The site addressed here, on a ThiS family protein from Ruegeria arenilitoris, posed a problem of mixed chemistry. Its strands and loops placed acidic side chains and exposed backbone beside aromatic and aliphatic groups, so an antibody Fv had to cover nonpolar surface while replacing the water around charged and polar atoms. All structures and binding changes described below were computed, and none was measured in the laboratory.

Target sequence: MVEVHLWSGLRSLTGGREVVEIQAETTGELLRELVRLHPQLQAPIDAGVSVAVNGRIIAAGLSEPIPEGAEVYLMQRLRGG

Starting Fv: VH: QVQLVQSGAEVKKPGSSVKVSCKASGGSFSIDHLSWVRQAPGQGLEWMGWIIAMMGTQNYAQKFQGRVIITADESSNTAYMELNSLKSEDTAVYYCAKQSYRYYSGGRSYSIKALDIWGQGTMVTVSS VL: DIVLTQTPLSLPVSLGDQASISCRSSQSSVDSSGNDLFHWYLQKPGQSPKLLIYKASNRASGVPDRFSGSGSGTDFTLKISRVEAEDLGVYFCSQSDKNRRVTFGAGTKLELK

The two are predicted to dock like this:
């Protein structure tokens, strides 16, 4: 299980939760599980997100490993940059 | 590693506001929780709230809800705590503080999940 | 809302004594890996608080092995096997919830007899 911290704009899409627990071993699995459990997250995730794992921003790959019990931060990717 | 440096001491009148800054150096503060904690003279520690600057989210202790505003300026790597409608009981040292992480070879890591990094504190005195 | 009860509030000791400080929480708080979100801090006079023990039993960097934390759930203990002069100050227990809202205990002043 990992802890996924969501930005405030997503709260209404997760039943008011700011932190959700997800079973995932990679970034791709994390994002799929987020949408499986909270289907309304599909649109924000499709619009682009960045992932930080235990204090480090992860490159945009979907196979990046996530340590057991990791603290994950989901961040909005707003610019084309 | 991250260091937190706070603005200088302030003397304020009741009913006014104070805004304390906390600048991070040697790393970023913006990707996870940065907390504000205060300590009245001779008293214990009191958590006020946190910000995650990159996510644009805050969380405030119920006691301070409506009086505290925690903000950040990512371009200057600085967080701010503003406390409004000051009273004499708001006289305290105000700290910013945040967690650190442990990293190991082979990609293993974990969060301390405790306030490991503290600023030096800012004395705010509220008196008529 | 978490309430932490620290005992004793004042602990007079002689150098070389064993010291024990208790903290009881009104509720359990664990992370997704089952770690207690419970910590100990030491504040020496005129200094910022410093993390001593995190997640109930883990010593922070540079903390001597004469400090040990134990307990789980709602009951936690800090022990100092042999008190030294540099250990004098105020000890705070702390607990957070999964949203990182933080509570501190009232503190225990460790002081010479």
């Amino acid at each position: 299980m990992v802890e996924v911290h969501l930005w405030s704009g997503l709260r209404s899409l997760t039943g008011g939760r700011e932190v959700v627990e997800i079973q995932a071993e990679t970034t791709g699995e994390l994002l799929r599980e987020l949408v499986r459990l909270h289907p309304q997250l599909q649109a924000p995730i499709d619009a682009g997100v960045s992932v930080a794992v235990n204090g480090r921003i992860i490159a945009a790959g979907l196979s990046e490993p996530i340590p057991e019990g990791a603290e994950v931060y989901l961040m909005q990717r707003l610019r084309g940059g | 590693q991250v260091q937190l440096v706070q603005s200088g001491a302030e003397v304020k009148k009741p009913g006014s506001s104070v805004k304390v800054s906390c600048k991070a150096s040697g790393g970023s503060f913006s990707i996870d929780h940065l907390s504000w904690v205060r300590q009245a003279p001779g008293q214990g520690l009191e958590w006020m709230g946190w910000i995650i600057a990159m996510m644009g989210t805050q969380n405030y202790a119920q006691k301070f809800q409506g009086r505290v505003i925690i903000t950040a300026d990512e371009s200057s790597n600085t967080a701010y705590m503003e406390l409004n409608s000051l009273k004499s009981e708001d006289t305290a040292v105000y700290y910013c503080a945040k967690q650190s992480y442990r990293y190991y070879s082979g990609g293993r890591s974990y969060s301390i999940k405790a306030l490991d990094i503290w600023g030096q504190g800012t004395m705010v005195t509220v008196s008529s | 809302d978490i309430v932490l009860t620290q005992t004793p509030l004042s602990l007079p000791v002689s150098l070389g004594d064993q010291a024990s400080i208790s903290c009881r929480s009104s509720q359990s708080s664990v992370d997704s890996s089952g770690n207690d979100l419970f910590h100990w801090y030491l504040q020496k006079p005129g200094q910022s608080p410093k993390l001593l023990i995190y997640k109930a039993s883990n010593r922070a960097s540079g903390v001597p092995d004469r400090f040990s934390g134990s307990g789980s759930g709602t009951d936690f203990t800090l022990k100092i096997s042999r008190v030294e002069a540099e250990d004098l100050g105020v000890y705070f227990c702390s607990q957070s919830d999964k949203n990182r809202r933080v509570t501190f205990g009232a503190g225990t002043k460790l002081e010479l007899k």

Binder residues carry the prefix H: (heavy chain) or L: (light chain), and target residues have no prefix. Numbering is sequential along each chain and follows no antibody scheme. Each step was made on the running best, initially the starting Fv, and compared with it.

## Step 1: H:Y103P and L:R100Y

The edits logged were H:Y103P and L:R100Y, and predicted affinity worsened greatly. In CDR-H3, H:Y103 had hydrogen-bonded to the N54 backbone and lain against R56, while L:R100 in CDR-L3 had formed a salt bridge with E71. Proline cannot supply that hydrogen bond and restricts loop geometry, and tyrosine lacks the positive charge. The variant could not be placed reliably on the target, and either edit may have been responsible. Both were discarded.

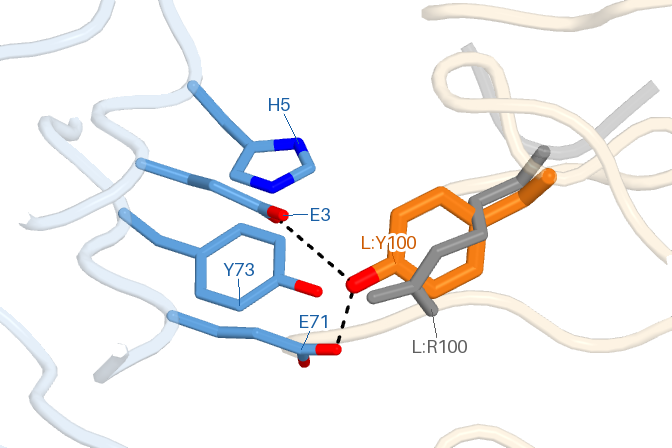
L:R100Y is shown near target E3, H5, E71 and Y73, with the old side chain gray, the new one orange and target residues blue. Throughout, dashed lines are the polar contacts of just the one model drawn; only those that persist from model to model count as bonds in the text.

## Step 2: H:M55F and L:V30L

With H:M55F and L:V30L, the predicted interaction was essentially unaffected. H:M55 in CDR-H2 had rested on H5, L6, W7 and Y73, and phenylalanine covered the same patch while also reaching L74. Neither valine nor leucine at L:30 in CDR-L1 touched the target consistently. Elsewhere, H:T57 left W7, the L:S32 backbone lost its hydrogen bond to E3, and L:D31 no longer sat close to the like charge of E3. These changes may have offset one another, and neither edit was kept.

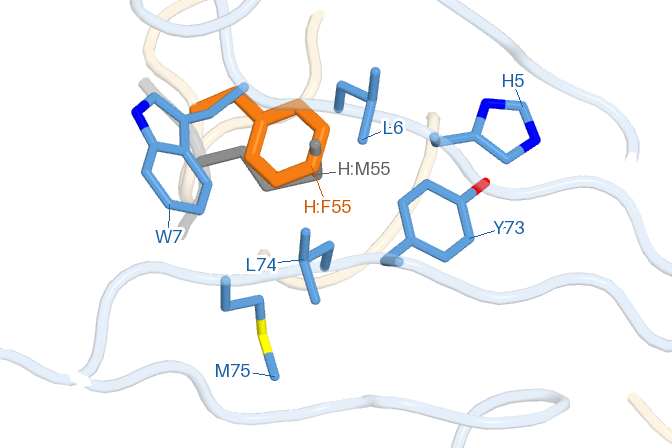
H:M55F is shown with target H5, L6, W7, Y73, L74 and M75.

## Step 3: H:M55F

The variant carrying H:M55F alone was expected to bind about as tightly as the running best. The ring retained the methionine's partners and added L74 and M75, but H:I52 lost contact with Y73 and H:T57 with W7. The patch apparently accepted a large aromatic group at some cost to neighbouring packing. The similar outcome in step 2 also suggested that L:V30L had mattered little. Methionine was retained.

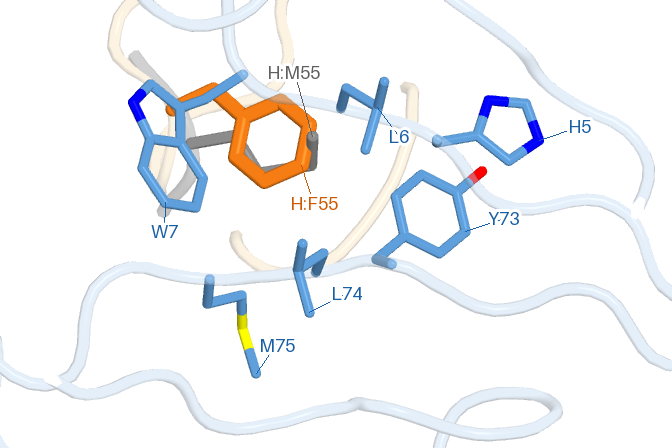
H:M55F is shown beside target H5, L6, W7, Y73, L74 and M75.

## Step 4: H:T57V and H:Y101N

The net result of H:T57V with H:Y101N was much poorer predicted binding. H:T57 in CDR-H2 had touched W7 and S8, and valine kept its shape while removing the hydroxyl. H:Y101 in CDR-H3 had lain across N54 and G55 and hydrogen-bonded to E71, a span that the much shorter asparagine would struggle to cover. Loss of the tyrosine was a plausible cause, but no dependable pose emerged and the edits were not separated. Neither was carried forward.

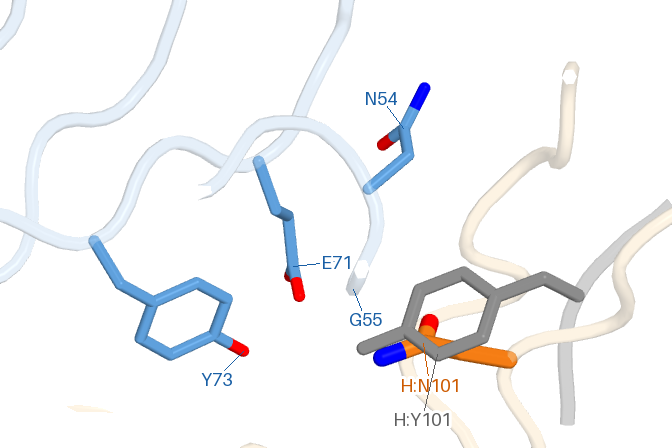
H:Y101N is shown near target N54, G55, E71 and Y73.

## Step 5: H:N59R and H:K113N

After H:N59R and H:K113N, modelled binding was sharply reduced. H:N59 in CDR-H2 had only grazed E18, whereas H:K113 in CDR-H3 had formed a salt bridge with E3. The pair removed a positive charge from an established ion pair and introduced a bulky one elsewhere. Arginine near E18 might have seemed complementary, but the complex was too uncertain to show such a contact or to apportion the loss. Both edits were dropped.

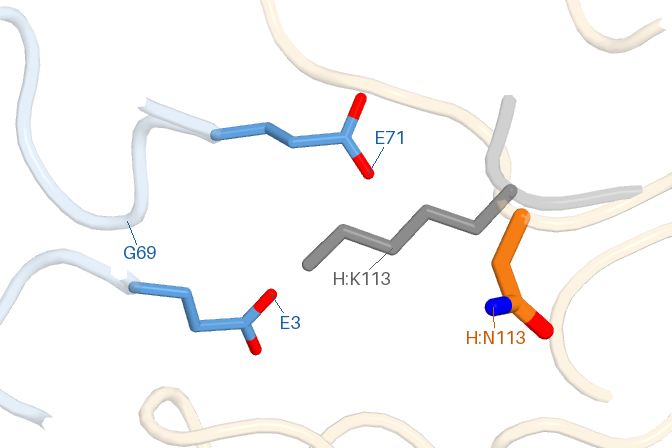
H:K113N is shown near target E3, G69 and E71, with the variant superimposed on the earlier design's pose.

## Step 6: H:I52V and L:R100L

When edited by H:I52V and L:R100L, the Fv was predicted to bind far less strongly, and no convincing pose was found. Valine shortened a CDR-H2 side chain that had packed against Y73, and leucine removed the charge that had paired with E71. As in step 1, a neutral replacement for L:R100 accompanied a large loss. This suggested a need for the cation, although a second edit was present each time. The running best stood.

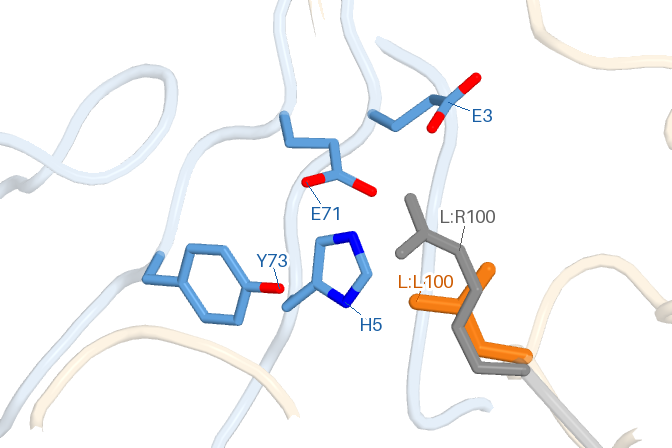
L:R100L is shown near target E3, H5, E71 and Y73.

## Step 7: H:Q99E and L:S32E

The next entry was H:Q99E with L:S32E, for which computed affinity fell steeply. H:Q99 in CDR-H3 had hydrogen-bonded to E71. L:S32 in CDR-L1 had bonded to E3 through both its hydroxyl and its backbone, and had also touched E21. Each edit replaced a hydrogen-bond donor with a carboxylate facing a target carboxylate. Repulsion was therefore a likely explanation, though the variant gave no trustworthy pose in which to check it. Neither edit was kept.

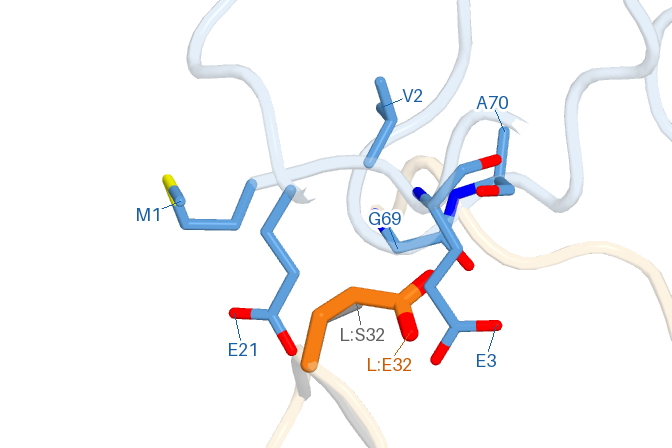
L:S32E is shown near target M1, E3, E21 and G69, with the variant superimposed on the earlier design's pose.

## Step 8: H:I31V and L:S33L

Under H:I31V and L:S33L, the predicted interaction was favoured. H:I31 in CDR-H1 had packed against G55 and I57. The smaller valine contacted A52, I57, Y73 and M75, and its backbone hydrogen-bonded to that of G55. In CDR-L1, serine had scarcely reached G69, whereas leucine lay against both E68 and G69.

In addition, H:H33 gained contact with H5, H:M55 reached M75, and H:N59 formed a hydrogen bond to E18. Closer seating of CDR-H1 and wider coverage by CDR-L1 could each have contributed. Both edits were carried forward in the new running best.

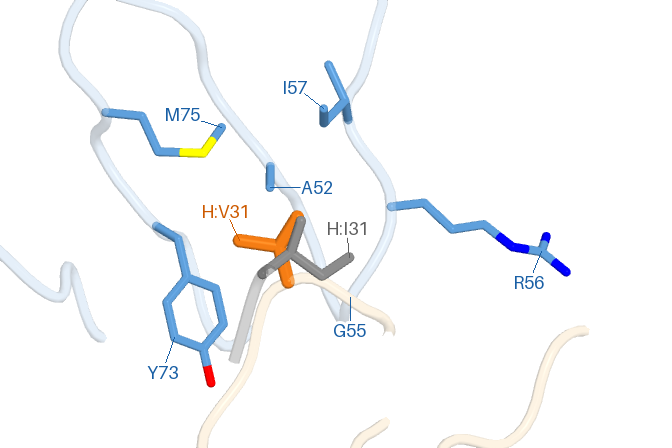
H:I31V is shown with target A52, G55, I57, Y73 and M75.

## Step 9: H:M55V

Relative to the running best, H:M55V was expected to bind more weakly. Methionine had spanned L6, W7, Y73 and M75, but valine reached only W7 and M75. Given the earlier tolerance of phenylalanine, this position appeared to need reach as well as nonpolar character, which a short, β-branched side chain could not provide. The edit was discarded.

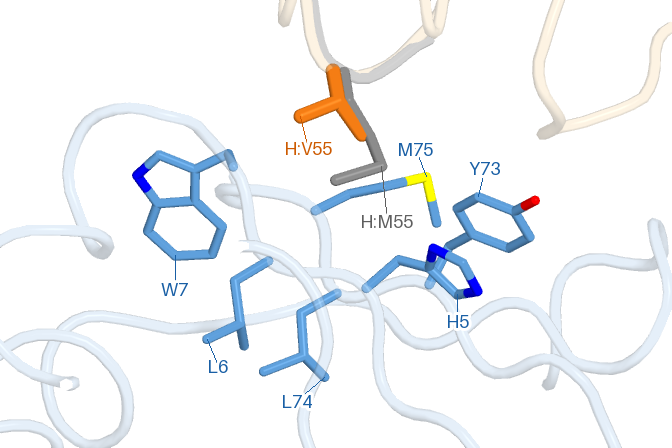
H:M55V is shown near target H5, L6, W7, Y73, L74 and M75.

## Step 10: H:D32E and L:L33A

On balance, H:D32E with L:L33A gave poorer predicted binding. H:D32 in CDR-H1 had packed against Y73, which the longer glutamate only brushed, and the adjacent H:V31 lost I57. Alanine at L:33 gave up the packing on E68 and G69 and, like the original serine, made only marginal contact with G69. This was consistent with a benefit from leucine, but the disturbance in CDR-H1 could equally have explained the loss. Neither edit was retained.

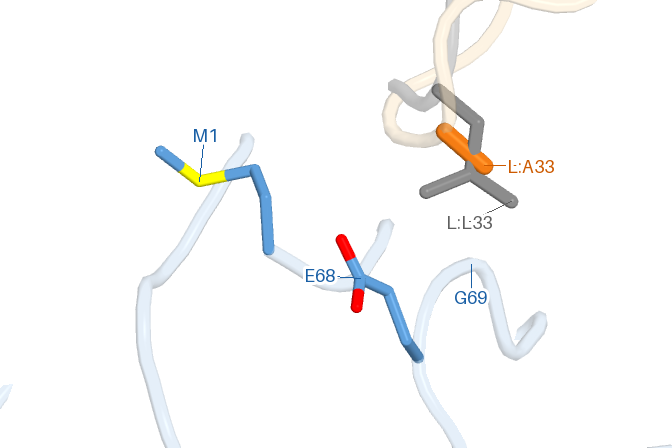
L:L33A is shown near target M1, E68 and G69.

## Step 11: H:V31N

Following H:V31N, modelled binding improved. Valine's nonpolar contacts with A52, I57, Y73 and M75 gave way to a more polar arrangement. Asparagine lay against G55, hydrogen-bonded to the G55 backbone through its side chain, and bonded to Y73 through its own backbone.

The surrounding interface also shifted. H:K113 added a salt bridge to E71, H:Y101 packed against E71 and H:M55 regained H5. Meanwhile, H:D32 loosened from Y73, and H:H33 lost both its contact with H5 and its hydrogen bond to Y73. The gain belonged to this single edit and may have reflected both the fit of a short amide to exposed backbone and the closer engagement of E71. The variant became the running best.

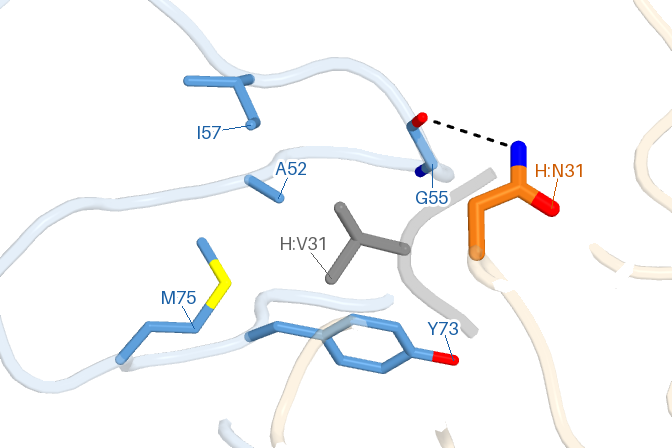
H:V31N is shown with target A52, G55, I57, Y73 and M75.

## Step 12: H:M55L and L:N99H

With H:M55L and L:N99H introduced, the Fv was predicted to bind much less strongly. H:M55 had covered H5, L6, W7 and Y73, and L:N99 in CDR-L3 had hydrogen-bonded to the E18 backbone. Leucine is branched and shorter than methionine, while histidine is bulkier than asparagine and presents its donors differently. Either change could have upset the fit, and without a credible pose the contacts offered no explanation. Both were set aside.

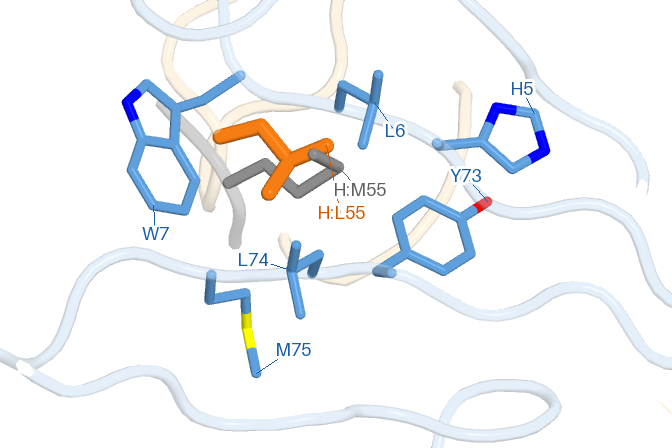
H:M55L is shown near target H5, L6, W7, Y73, L74 and M75.

## Step 13: H:D32I

For the edit H:D32I, predicted affinity worsened markedly. Aspartate had by then only skimmed Y73, and isoleucine was similarly peripheral to E71 and Y73, so direct contacts did not account for the loss. Elsewhere, however, H:N31 lost its backbone hydrogen bond to Y73, H:Y103 lost its bond to the N54 backbone, and H:Y101 no longer packed against E71. New contacts from H:Y101 to the G55 backbone and from L:K98 to R17 evidently did not compensate.

A short, polar aspartate may have supported the local loop geometry, an inference also compatible with the glutamate variant of step 10. H:D32 was retained.

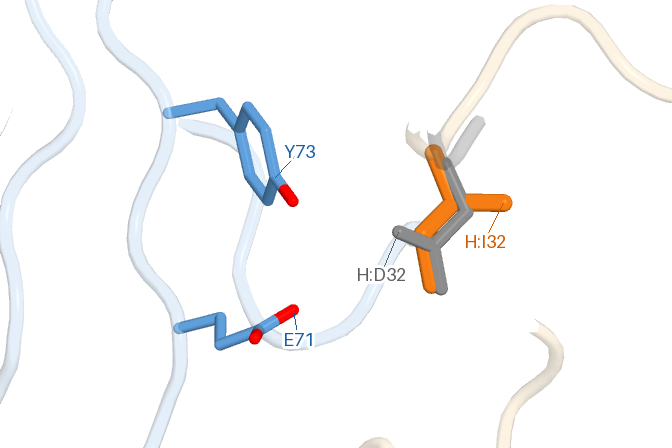
H:D32I is shown near target E71 and Y73.

## Step 14: H:Y110H and L:N99H

In the variant with H:Y110H and L:N99H, the computed interaction was strongly disfavoured. At H:110 in CDR-H3, both tyrosine and histidine made only glancing contact with N54. Histidine at L:99 exchanged the bond to the E18 backbone for a side-chain hydrogen bond and packing with E18, and the H:N31 backbone lost its bond to Y73. These modest changes did not readily explain so large a decline. L:N99H was shared with step 12, which cast suspicion on it, but it was never tested alone. Neither edit was kept.

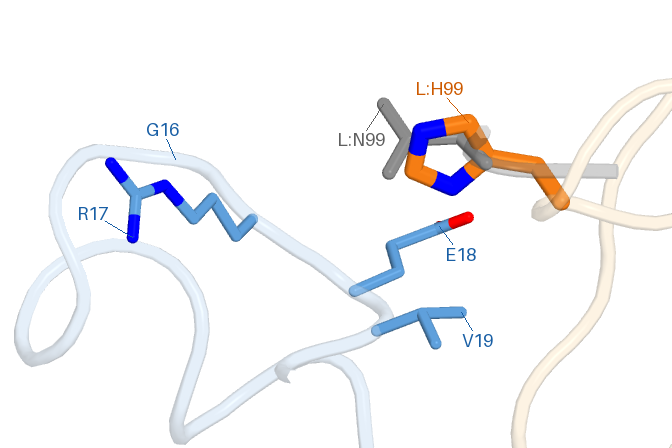
L:N99H is shown with target G16, R17, E18 and V19.

## Step 15: H:T57S

The H:T57S variant was expected to bind roughly as tightly as the running best. Threonine had packed against W7, whereas serine, lacking the methyl group, hydrogen-bonded to R11 in the target's helix. A small nonpolar contact seemed to have been traded for a polar one of similar value, and threonine was retained.

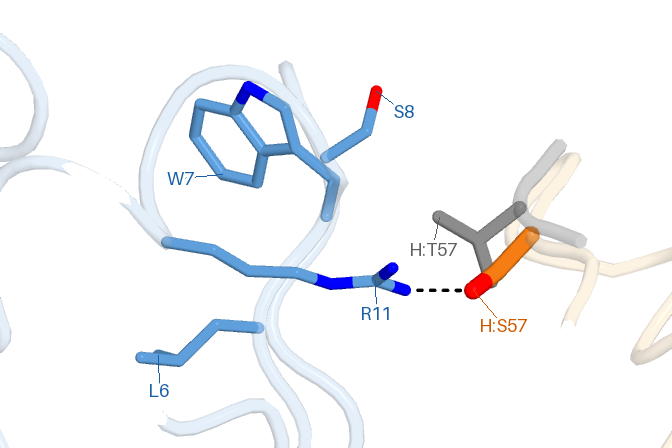
H:T57S is shown with target L6, W7, S8 and R11.

## Resulting design and site preferences

The best design overall was that of step 11, which differed from the start by H:I31N and L:S33L. It was predicted to bind far better than the starting Fv, with moderate confidence in the modelled interface.

Final Fv: VH: QVQLVQSGAEVKKPGSSVKVSCKASGGSFSNDHLSWVRQAPGQGLEWMGWIIAMMGTQNYAQKFQGRVIITADESSNTAYMELNSLKSEDTAVYYCAKQSYRYYSGGRSYSIKALDIWGQGTMVTVSS VL: DIVLTQTPLSLPVSLGDQASISCRSSQSSVDSLGNDLFHWYLQKPGQSPKLLIYKASNRASGVPDRFSGSGSGTDFTLKISRVEAEDLGVYFCSQSDKNRRVTFGAGTKLELK

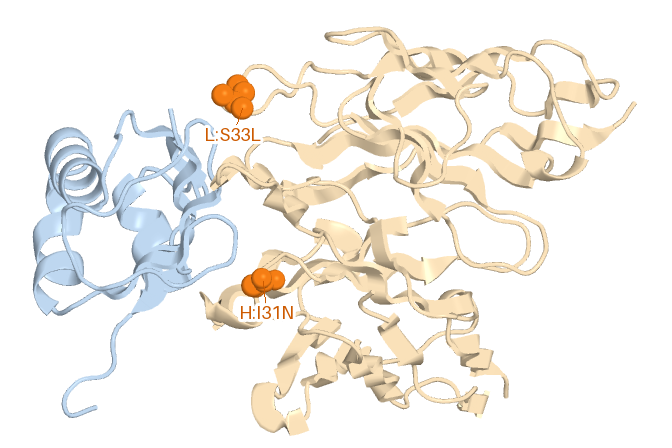
The whole final complex is shown with the target pale blue, the binder pale orange and the side chains that differ from the start as orange spheres.

The predictions favoured cations and hydrogen-bond donors opposite the target's acidic strands. H:K113 and L:R100 each paired with E3 and E71, and L:S32 bonded to E3. Variants that removed these charges or added carboxylates nearby fared very poorly, although all carried paired edits. Around W7 and Y73, the preference was for a far-reaching nonpolar side chain at H:55, either methionine or phenylalanine, with H:I52 and H:M54 packing alongside. Threonine and serine served about equally at H:57.

At the N54–R56 loop, the favoured design offered a short amide at H:31, tyrosines at H:101 and H:103, and serine at H:109. Toward the edges, it placed L:L33 against E68 and G69, and H:N59 and L:N99 beside E18. The predictions argued most directly against valine at H:55 and isoleucine at H:32, and less certainly against histidine at L:99. They also cautioned against treating a residue with little target contact, such as H:D32, as free to change.